# Mutating a nanobody against a DUF3224 protein

The target is a bacterial DUF3224 domain-containing protein.

Target sequence: MMTRKSAFKITHWEEQDNEQWAGGKLTRTLATKEFTGELEGTAALEAIMLRLPGDDGVMSYVGVERIQCAIDGREGTFILTHHAEARRDERQATWKILPGSGTGGLTGIHGSGSITPDHDFILTYAFDEQ

Starting nanobody, numbered sequentially: QVQLVESGGGLVQPGGSLRLSCAASGFPFDYYMMNWYRQVPGQGLEWVTSISLGSSTYYADSVKGRFTVSRDNPKSTVSLQMNSLKPEDTGVYYCMAMEIESLFYRHWGQGTQVTVSS

Folding the sequences together gives this model.
């Protein structure tokens, strides 16, 4: 497994309300990003954000992020899937490279992603056997 | 250095109004969901409202229709308009910024007191 670090910024963020009911609110989010550093490229994220109305402020989202990049001399695309939950004192976030999603020089990529306290993107990845 | 500074609290009669403000600095405000929480006497910290990066708003049931949250990204401020205030709204109100994707990185203000009494 290789670990690579990149700075990033959100270059566009758009929200559409999908549904609001007594149990909460869902919001569709469309975002784009730019990465610089060990991974160079762009991303497009489509996510559905959920907020429950209780006083513990439960929030959750799921998303699909298409990343187009150059990393370690390889170019292509892959999908990063997002699942995150937060409540008062508890958080869980899982960002996975969708197996089979790699294209071009990234064919066979698998692994996971995260964000550091300094707001950098970390990708931990490997390729299927060769 | 990250700072969130709340202002606009005070003493108000039931049925009255207050407008709270939260001034932010030291972080990329445009990329954070902004939140208001309150510490009500004798109770734990209670979520009140949130506003997303794109200005979608979320309200706890206890404040819907009475409170309005807004944000001004050029000024790095969040405001909370509180109308039809009740004694039950008494508490210390905190502004909180949350990094939207990780949900881990949060910044809290020091709070401003709101007192609703006759």
């Amino acid at each position: 497994m290789m670990t690579r670090k990149s700075a990033f910024k959100i270059t566009h963020w758009e929200e559409q309300d999908n549904e609001q009911w007594a149990g909460g609110k869902l919001t569709r989010t469309l975002a784009t990003k730019e990465f610089t550093g060990e991974l160079e490229g762009t991303a497009a994220l489509e996510a559905i954000m959920l907020r429950l109305p209780g006083d513990d402020g439960v929030m959750s989202y799921v998303g699909v992020e298409r990343i187009q990049c150059a990393i370690d001399g390889r170019e292509g695309t892959f999908i990063l899937t997002h699942h995150a939950e937060a409540r008062r004192d508890e958080r869980q976030a899982t960002w996975k490279i969708l197996p089979g999603s790699g294209t071009g020089g990234l064919t066979g990529i698998h692994g996971s992603g995260s964000i550091t306290p300094d707001h950098d993107f970390i990708l931990t990845y490997a390729f299927d056997e060769q | 250095q990250v700072q969130l500074v709340e202002s606009g609290g005070g003493l108000v009669q039931p049925g009255g109004s207050l407008r709270l403000s939260c001034a932010a600095s030291g972080f990329p405000f445009d990329y954070y969901m902004m939140n208001w929480y309150r510490q009500v006497p004798g109770q734990g910290l209670e979520w009140v409202t949130s506003i997303s990066l794109g200005s979608s708003t979320y309200y706890a049931d206890s404040v819907k229709g009475r409170f309005t949250v807004s944000r001004d990204n050029p000024k790095s401020t969040v405001s909370l308009q509180m109308n039809s205030l009740k004694p039950e709204d008494t508490g210390v109100y905190y502004c909180m910024a949350m990094e939207i994707e990780s949900l881990f990185y949060r910044h809290w203000g020091q709070g401003t007191q709101v007192t609703v009494s006759s």

All structures and interface effects described here are computed predictions, not measurements.

## Y105P

Q: In the nanobody's CDR3, Y105 lies against target I115, T116 and P117 and hydrogen-bonds to the I115 backbone. What does proline do here?

A: The mutant ranks far worse than the parent, meaning the best design so far. No reliable binding pose emerges, probably because proline removes the ring's contacts and constrains the loop.

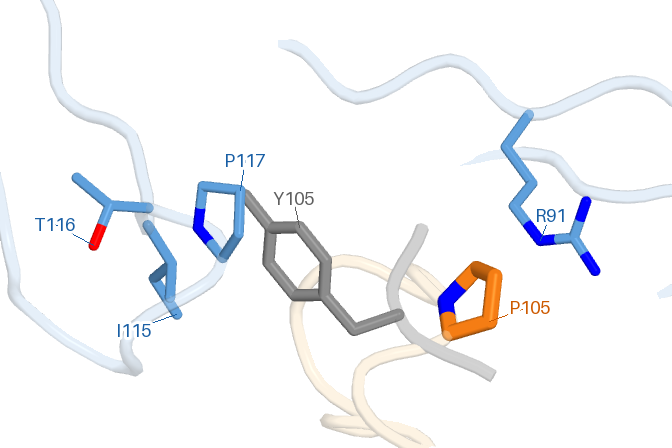
Y105P near target I115, T116 and P117, with the old side chain gray, the new one orange and target residues blue. Only one of the repeated predictions is pictured each time, with dashes for its possible hydrogen bonds; the text counts only contacts that most of the models share.

## E99M and L103F

Q: In CDR3, E99 hydrogen-bonds to target H119, while L103 contacts target M59, A84, E85, A86 and R91. How do methionine and phenylalanine compare?

A: Predicted binding is essentially unchanged. M99 touches target I115, P117 and H119, and F103 adds target Y61. The extra packing may offset lost hydrogen bonds to H119 and R91.

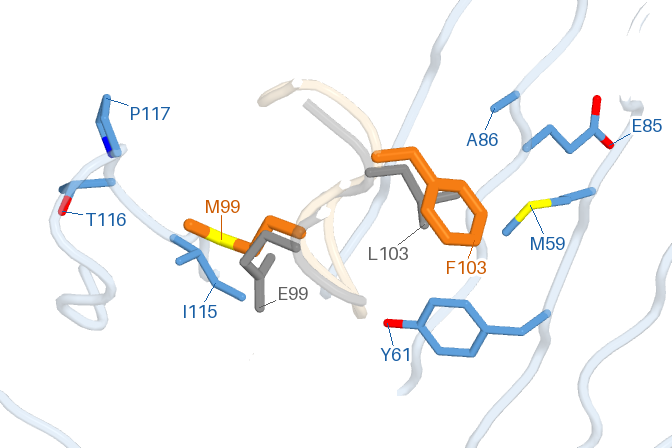
E99M and L103F with target M59, Y61, I115 and P117.

## S55R

Q: CDR2's S55 only grazes target E15. Does a positive charge matter here?

A: The mutation is predicted to be harmless but is not kept. Arginine stays just as peripheral, forming no salt bridge.

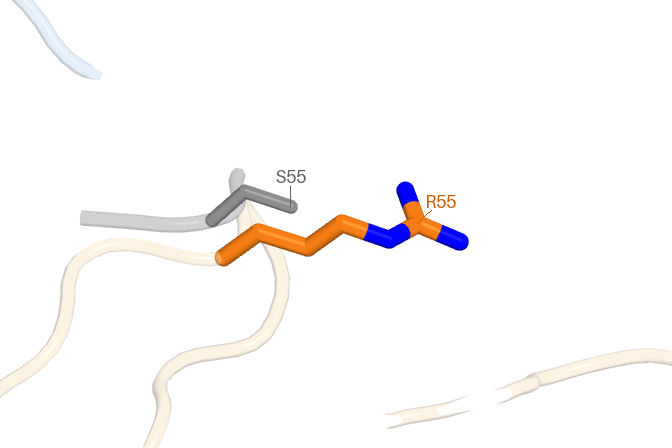
S55R, with no target residue close enough to draw.

## M98P

Q: CDR3's M98 makes faint contact with target R51 and M59. What follows from proline?

A: Predicted binding is sharply reduced, and the complex cannot be modelled with confidence. With so little contact to lose, a distorted CDR3 backbone is the likely cause.

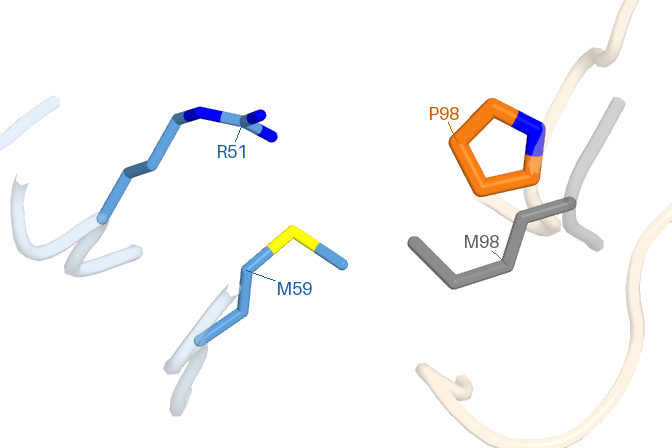
M98P beside target R51 and M59.

## L53R and Y58T

Q: In CDR2, L53 rests on target W13, while Y58 lies against target K25 and R51 and hydrogen-bonds to T27. How do arginine and threonine fare?

A: This mutant ranks far worse. The pose shifts, R53 merely brushes target P117, T58 has no stable partner, and hydrogen bonds to target E15 are lost. Either mutation could be removing an anchor.

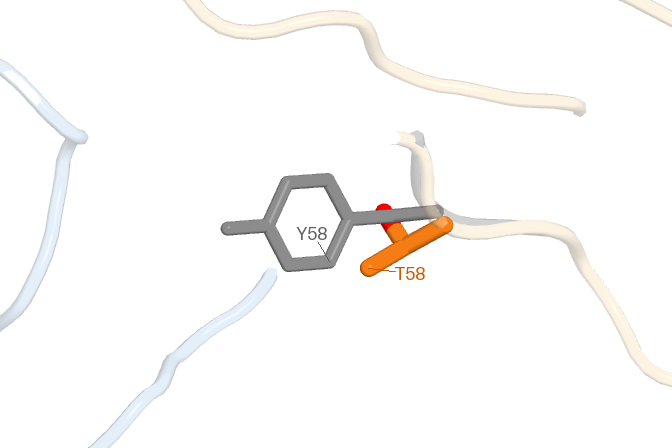
Y58T, with the old binder overlaid on the new pose and no target residue near enough to draw.

## P28D and Y31S

Q: In CDR1, P28 has no lasting target contact, while Y31 touches target I10 and hydrogen-bonds to its backbone. What do aspartate and serine do?

A: Predicted binding is improved, and this mutant becomes the parent. D28 grazes target K9 and H119, S31 grazes I10 and H119, and framework W47 loses some target contacts. Aspartate may suit the nearby lysine, but the contacts do not explain the gain.

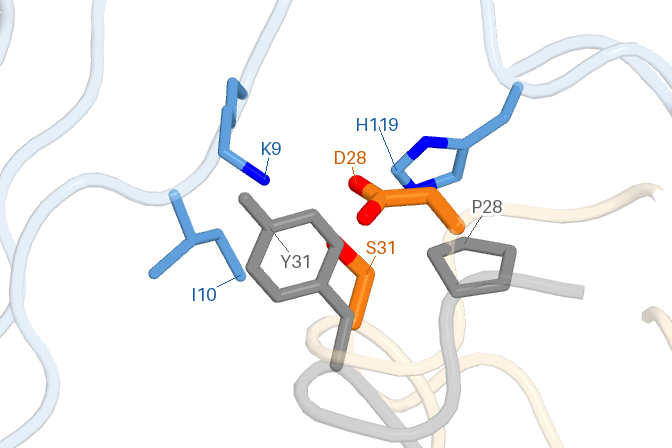
P28D and Y31S near target K9, I10 and H119.

## Y58F and Y105P

Q: CDR2's Y58 leans on target K25 and R51, and CDR3's Y105 on target I115 through P117. What happens with phenylalanine and proline?

A: The pair ranks worse. The nanobody docks differently, with F58 disengaged and P105 meeting target W13, M49 and R51. Proline is the likelier cause, given its earlier result alone.

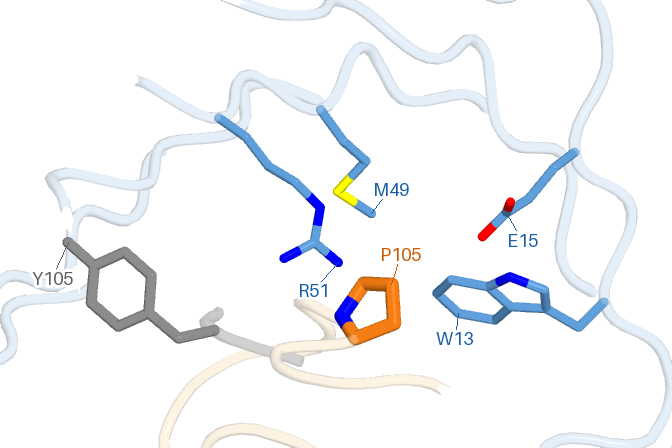
Y105P near target W13, M49 and R51, with the old binder overlaid on the new pose.

## D28T and L53I

Q: CDR1's D28 skims target K9 and H119, and CDR2's L53 contacts target W13. How do threonine and isoleucine compare?

A: Together they are predicted to be harmful. I53 still meets W13, while T28 skims only H119. Losing the charge near K9 or altering the fit on W13 could be responsible.

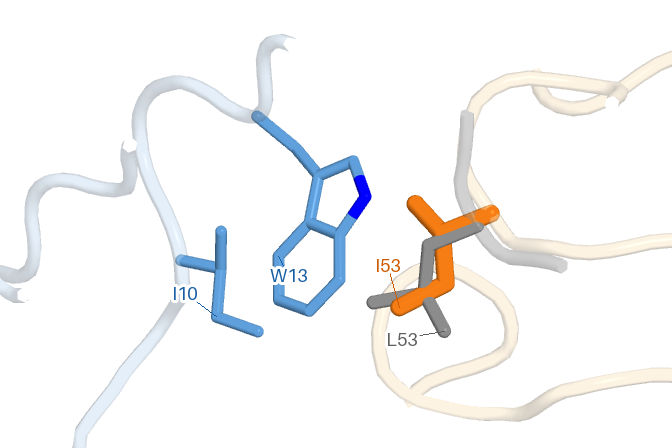
L53I beside target I10 and W13.

## F104K

Q: CDR3's F104 sits against target R91. What does lysine do there?

A: The mutant ranks better and is the new parent. K104 still lies along R91, despite their like charges. Nanobody W47 trades target R51 for P53 and G54, M33 gains R51, and E99 loses its hydrogen bond to target H119. The benefit may come from this wider resettling.

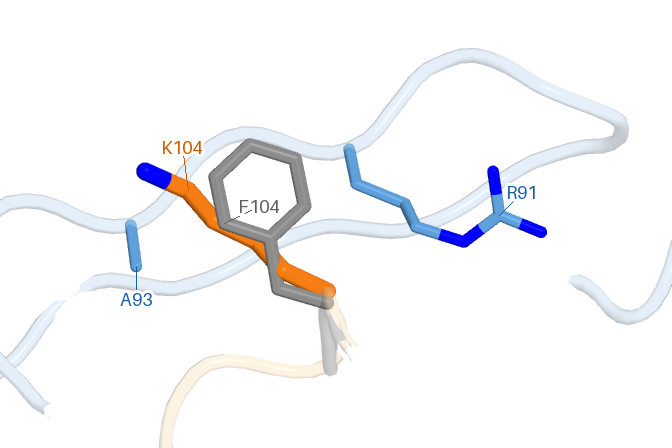
F104K near target R91 and A93.

## Y58K and E101D

Q: CDR2's Y58 contacts target K25 and R51. CDR3's E101 forms a salt bridge with target K33 and touches Y61, W95 and I115. How do lysine and aspartate fare?

A: Predicted binding is greatly reduced. D101 keeps the salt bridge, but K58 gives up the ring's packing and puts positive charge beside K25. That suggests Y58K as the cause, though neither mutation is tested alone.

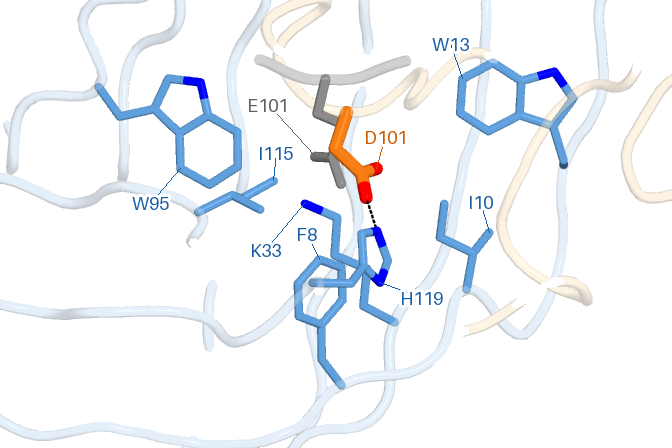
E101D among target F8, I10, K33, W95 and I115.

## Y59F

Q: CDR2's Y59 has no consistent target contact. Does removing its hydroxyl matter?

A: The mutant ranks about the same, so the parent stays. F59 also lacks a target partner, which probably explains the tolerance.

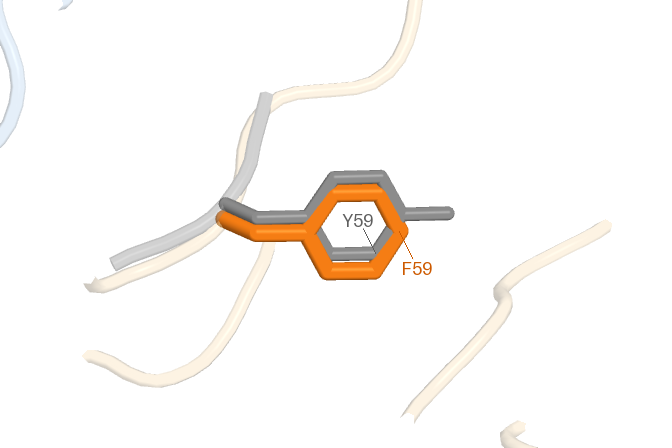
Y59F, with no target residue within drawing range.

## D30W and L53Y

Q: CDR1's D30 lightly touches target K9, and CDR2's L53 rests on target W13. What do two aromatic replacements do?

A: They are predicted to be very harmful. W30 reaches target I10 and Y53 stays on W13, while nanobody M33 loses target R51. The larger rings may fit this surface poorly.

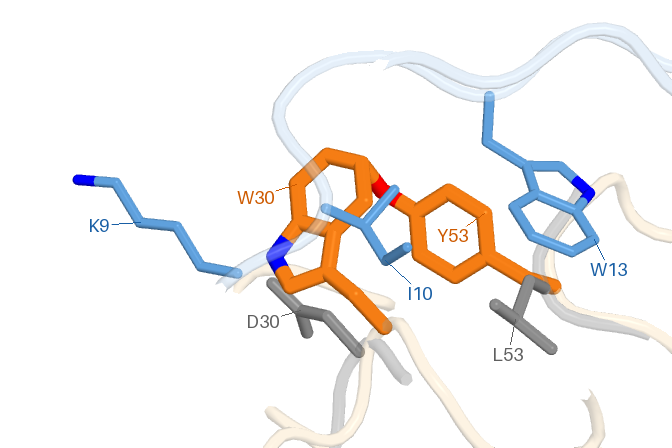
D30W and L53Y with target K9, I10 and W13.

## S50D and R106Y

Q: CDR2's S50 hydrogen-bonds to target R51, and CDR3's R106 lies against the similarly charged target R91. What follows from aspartate and tyrosine?

A: Predicted binding is improved, and both mutations are carried forward. D50 forms a salt bridge with R51, while Y106 rests on R91 and hydrogen-bonds to target D89. Both plausibly suit these arginines, one adding attraction and the other removing repulsion, but their contributions cannot be separated.

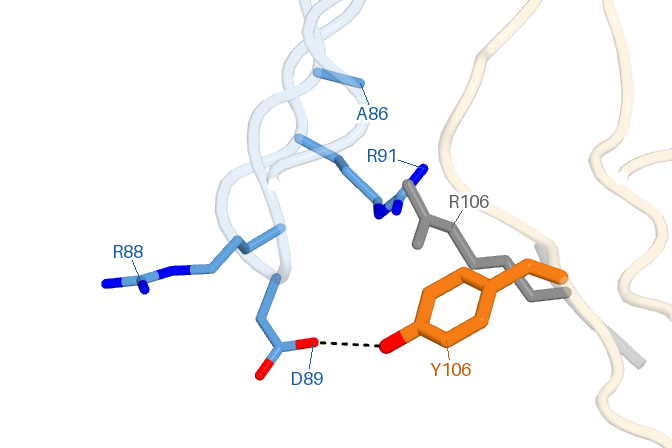
R106Y near target R88, D89 and R91.

## L53Y

Q: CDR2's L53 still contacts target W13. What does tyrosine do on its own?

A: It ranks worse. Y53 keeps W13, but nanobody I100 loses target M49, suggesting that the bulkier ring disturbs neighboring packing.

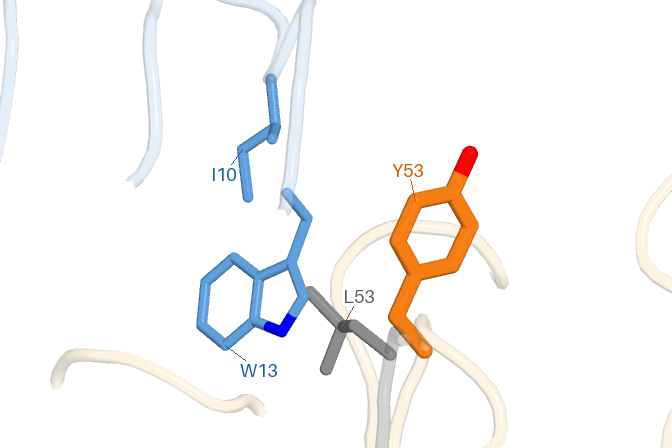
L53Y beside target I10 and W13.

## N35A

Q: CDR1's N35 just reaches target R51. What happens when it shrinks to alanine?

A: Predicted binding is about unchanged, and the parent stays. A35 loses that faint contact, which apparently contributes little.

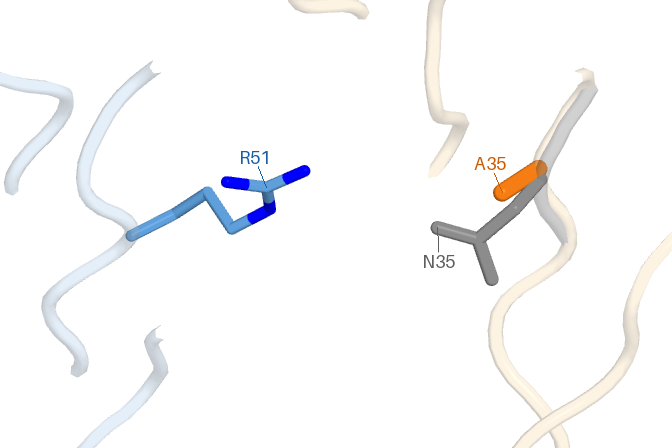
N35A near target R51.

## L53V and Y105F

Q: CDR2's L53 meets target W13. CDR3's Y105 covers target I115 through P117 and hydrogen-bonds to the I115 backbone. How do valine and phenylalanine compare?

A: The pair is predicted to be harmless, though it is not adopted. Both keep their packing partners, while the hydrogen bond disappears. The ring at 105 thus seems more important than its hydroxyl.

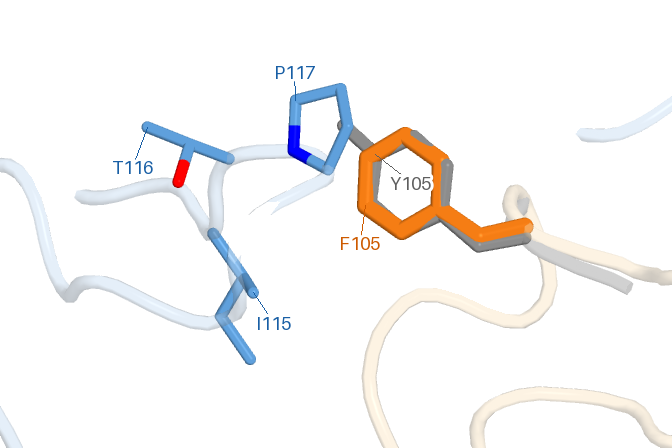
Y105F against target I115, T116 and P117.

## S31L and S56T

Q: CDR1's S31 touches target H119, and CDR2's S56 hydrogen-bonds to target E15 and K25. What do leucine and threonine do?

A: This mutant ranks worse. L31 adds target F8 and I10, while T56 keeps E15 and touches N18 but loses K25. The lost hydrogen bonds, or crowding around H119, may outweigh the added packing.

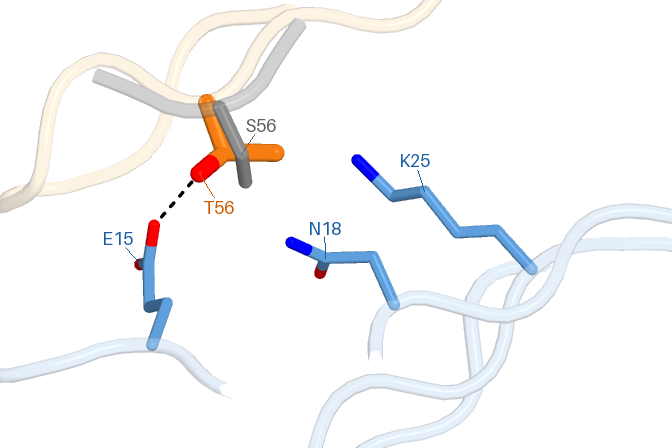
S56T with target E15, N18 and K25.

## The final design

The best design carries P28D, Y31S, S50D, F104K and R106Y. It ranks far better than the start, with a confidently predicted interface.

Final sequence: QVQLVESGGGLVQPGGSLRLSCAASGFDFDSYMMNWYRQVPGQGLEWVTDISLGSSTYYADSVKGRFTVSRDNPKSTVSLQMNSLKPEDTGVYYCMAMEIESLKYYHWGQGTQVTVSS

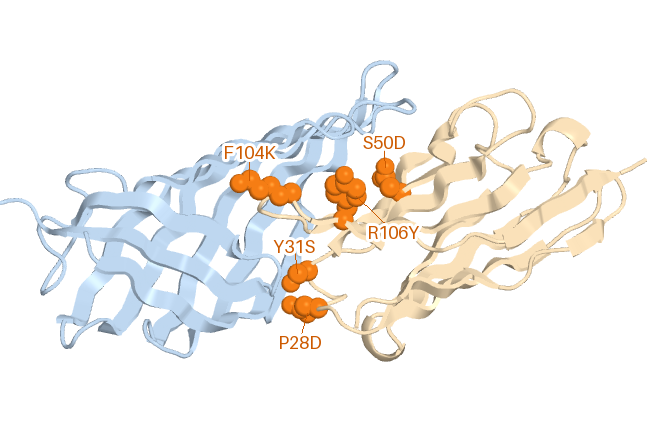
The final complex, with the target pale blue, the binder pale orange and mutated side chains as orange spheres.

## What this target wants

The predictions favor a CDR3 with hydrophobic I100 and L103 around target M59, acidic E101 at target K33, and an aromatic ring at 105 over target I115 through P117. In CDR2, they favor a modest aliphatic residue such as L53 on target W13, serines at 52 and 56 bonding to target E15, and Y58 across target K25 and R51.

Near target R51 and R91, they favor the nanobody pair D50 and Y106, along with K104, which charge matching alone does not explain. In CDR1, they prefer D28 together with S31.

They disfavor proline at nanobody positions 98 and 105 and tyrosine at 53. On the weaker evidence of paired mutations, they also argue against arginine at 53 and against replacing Y58.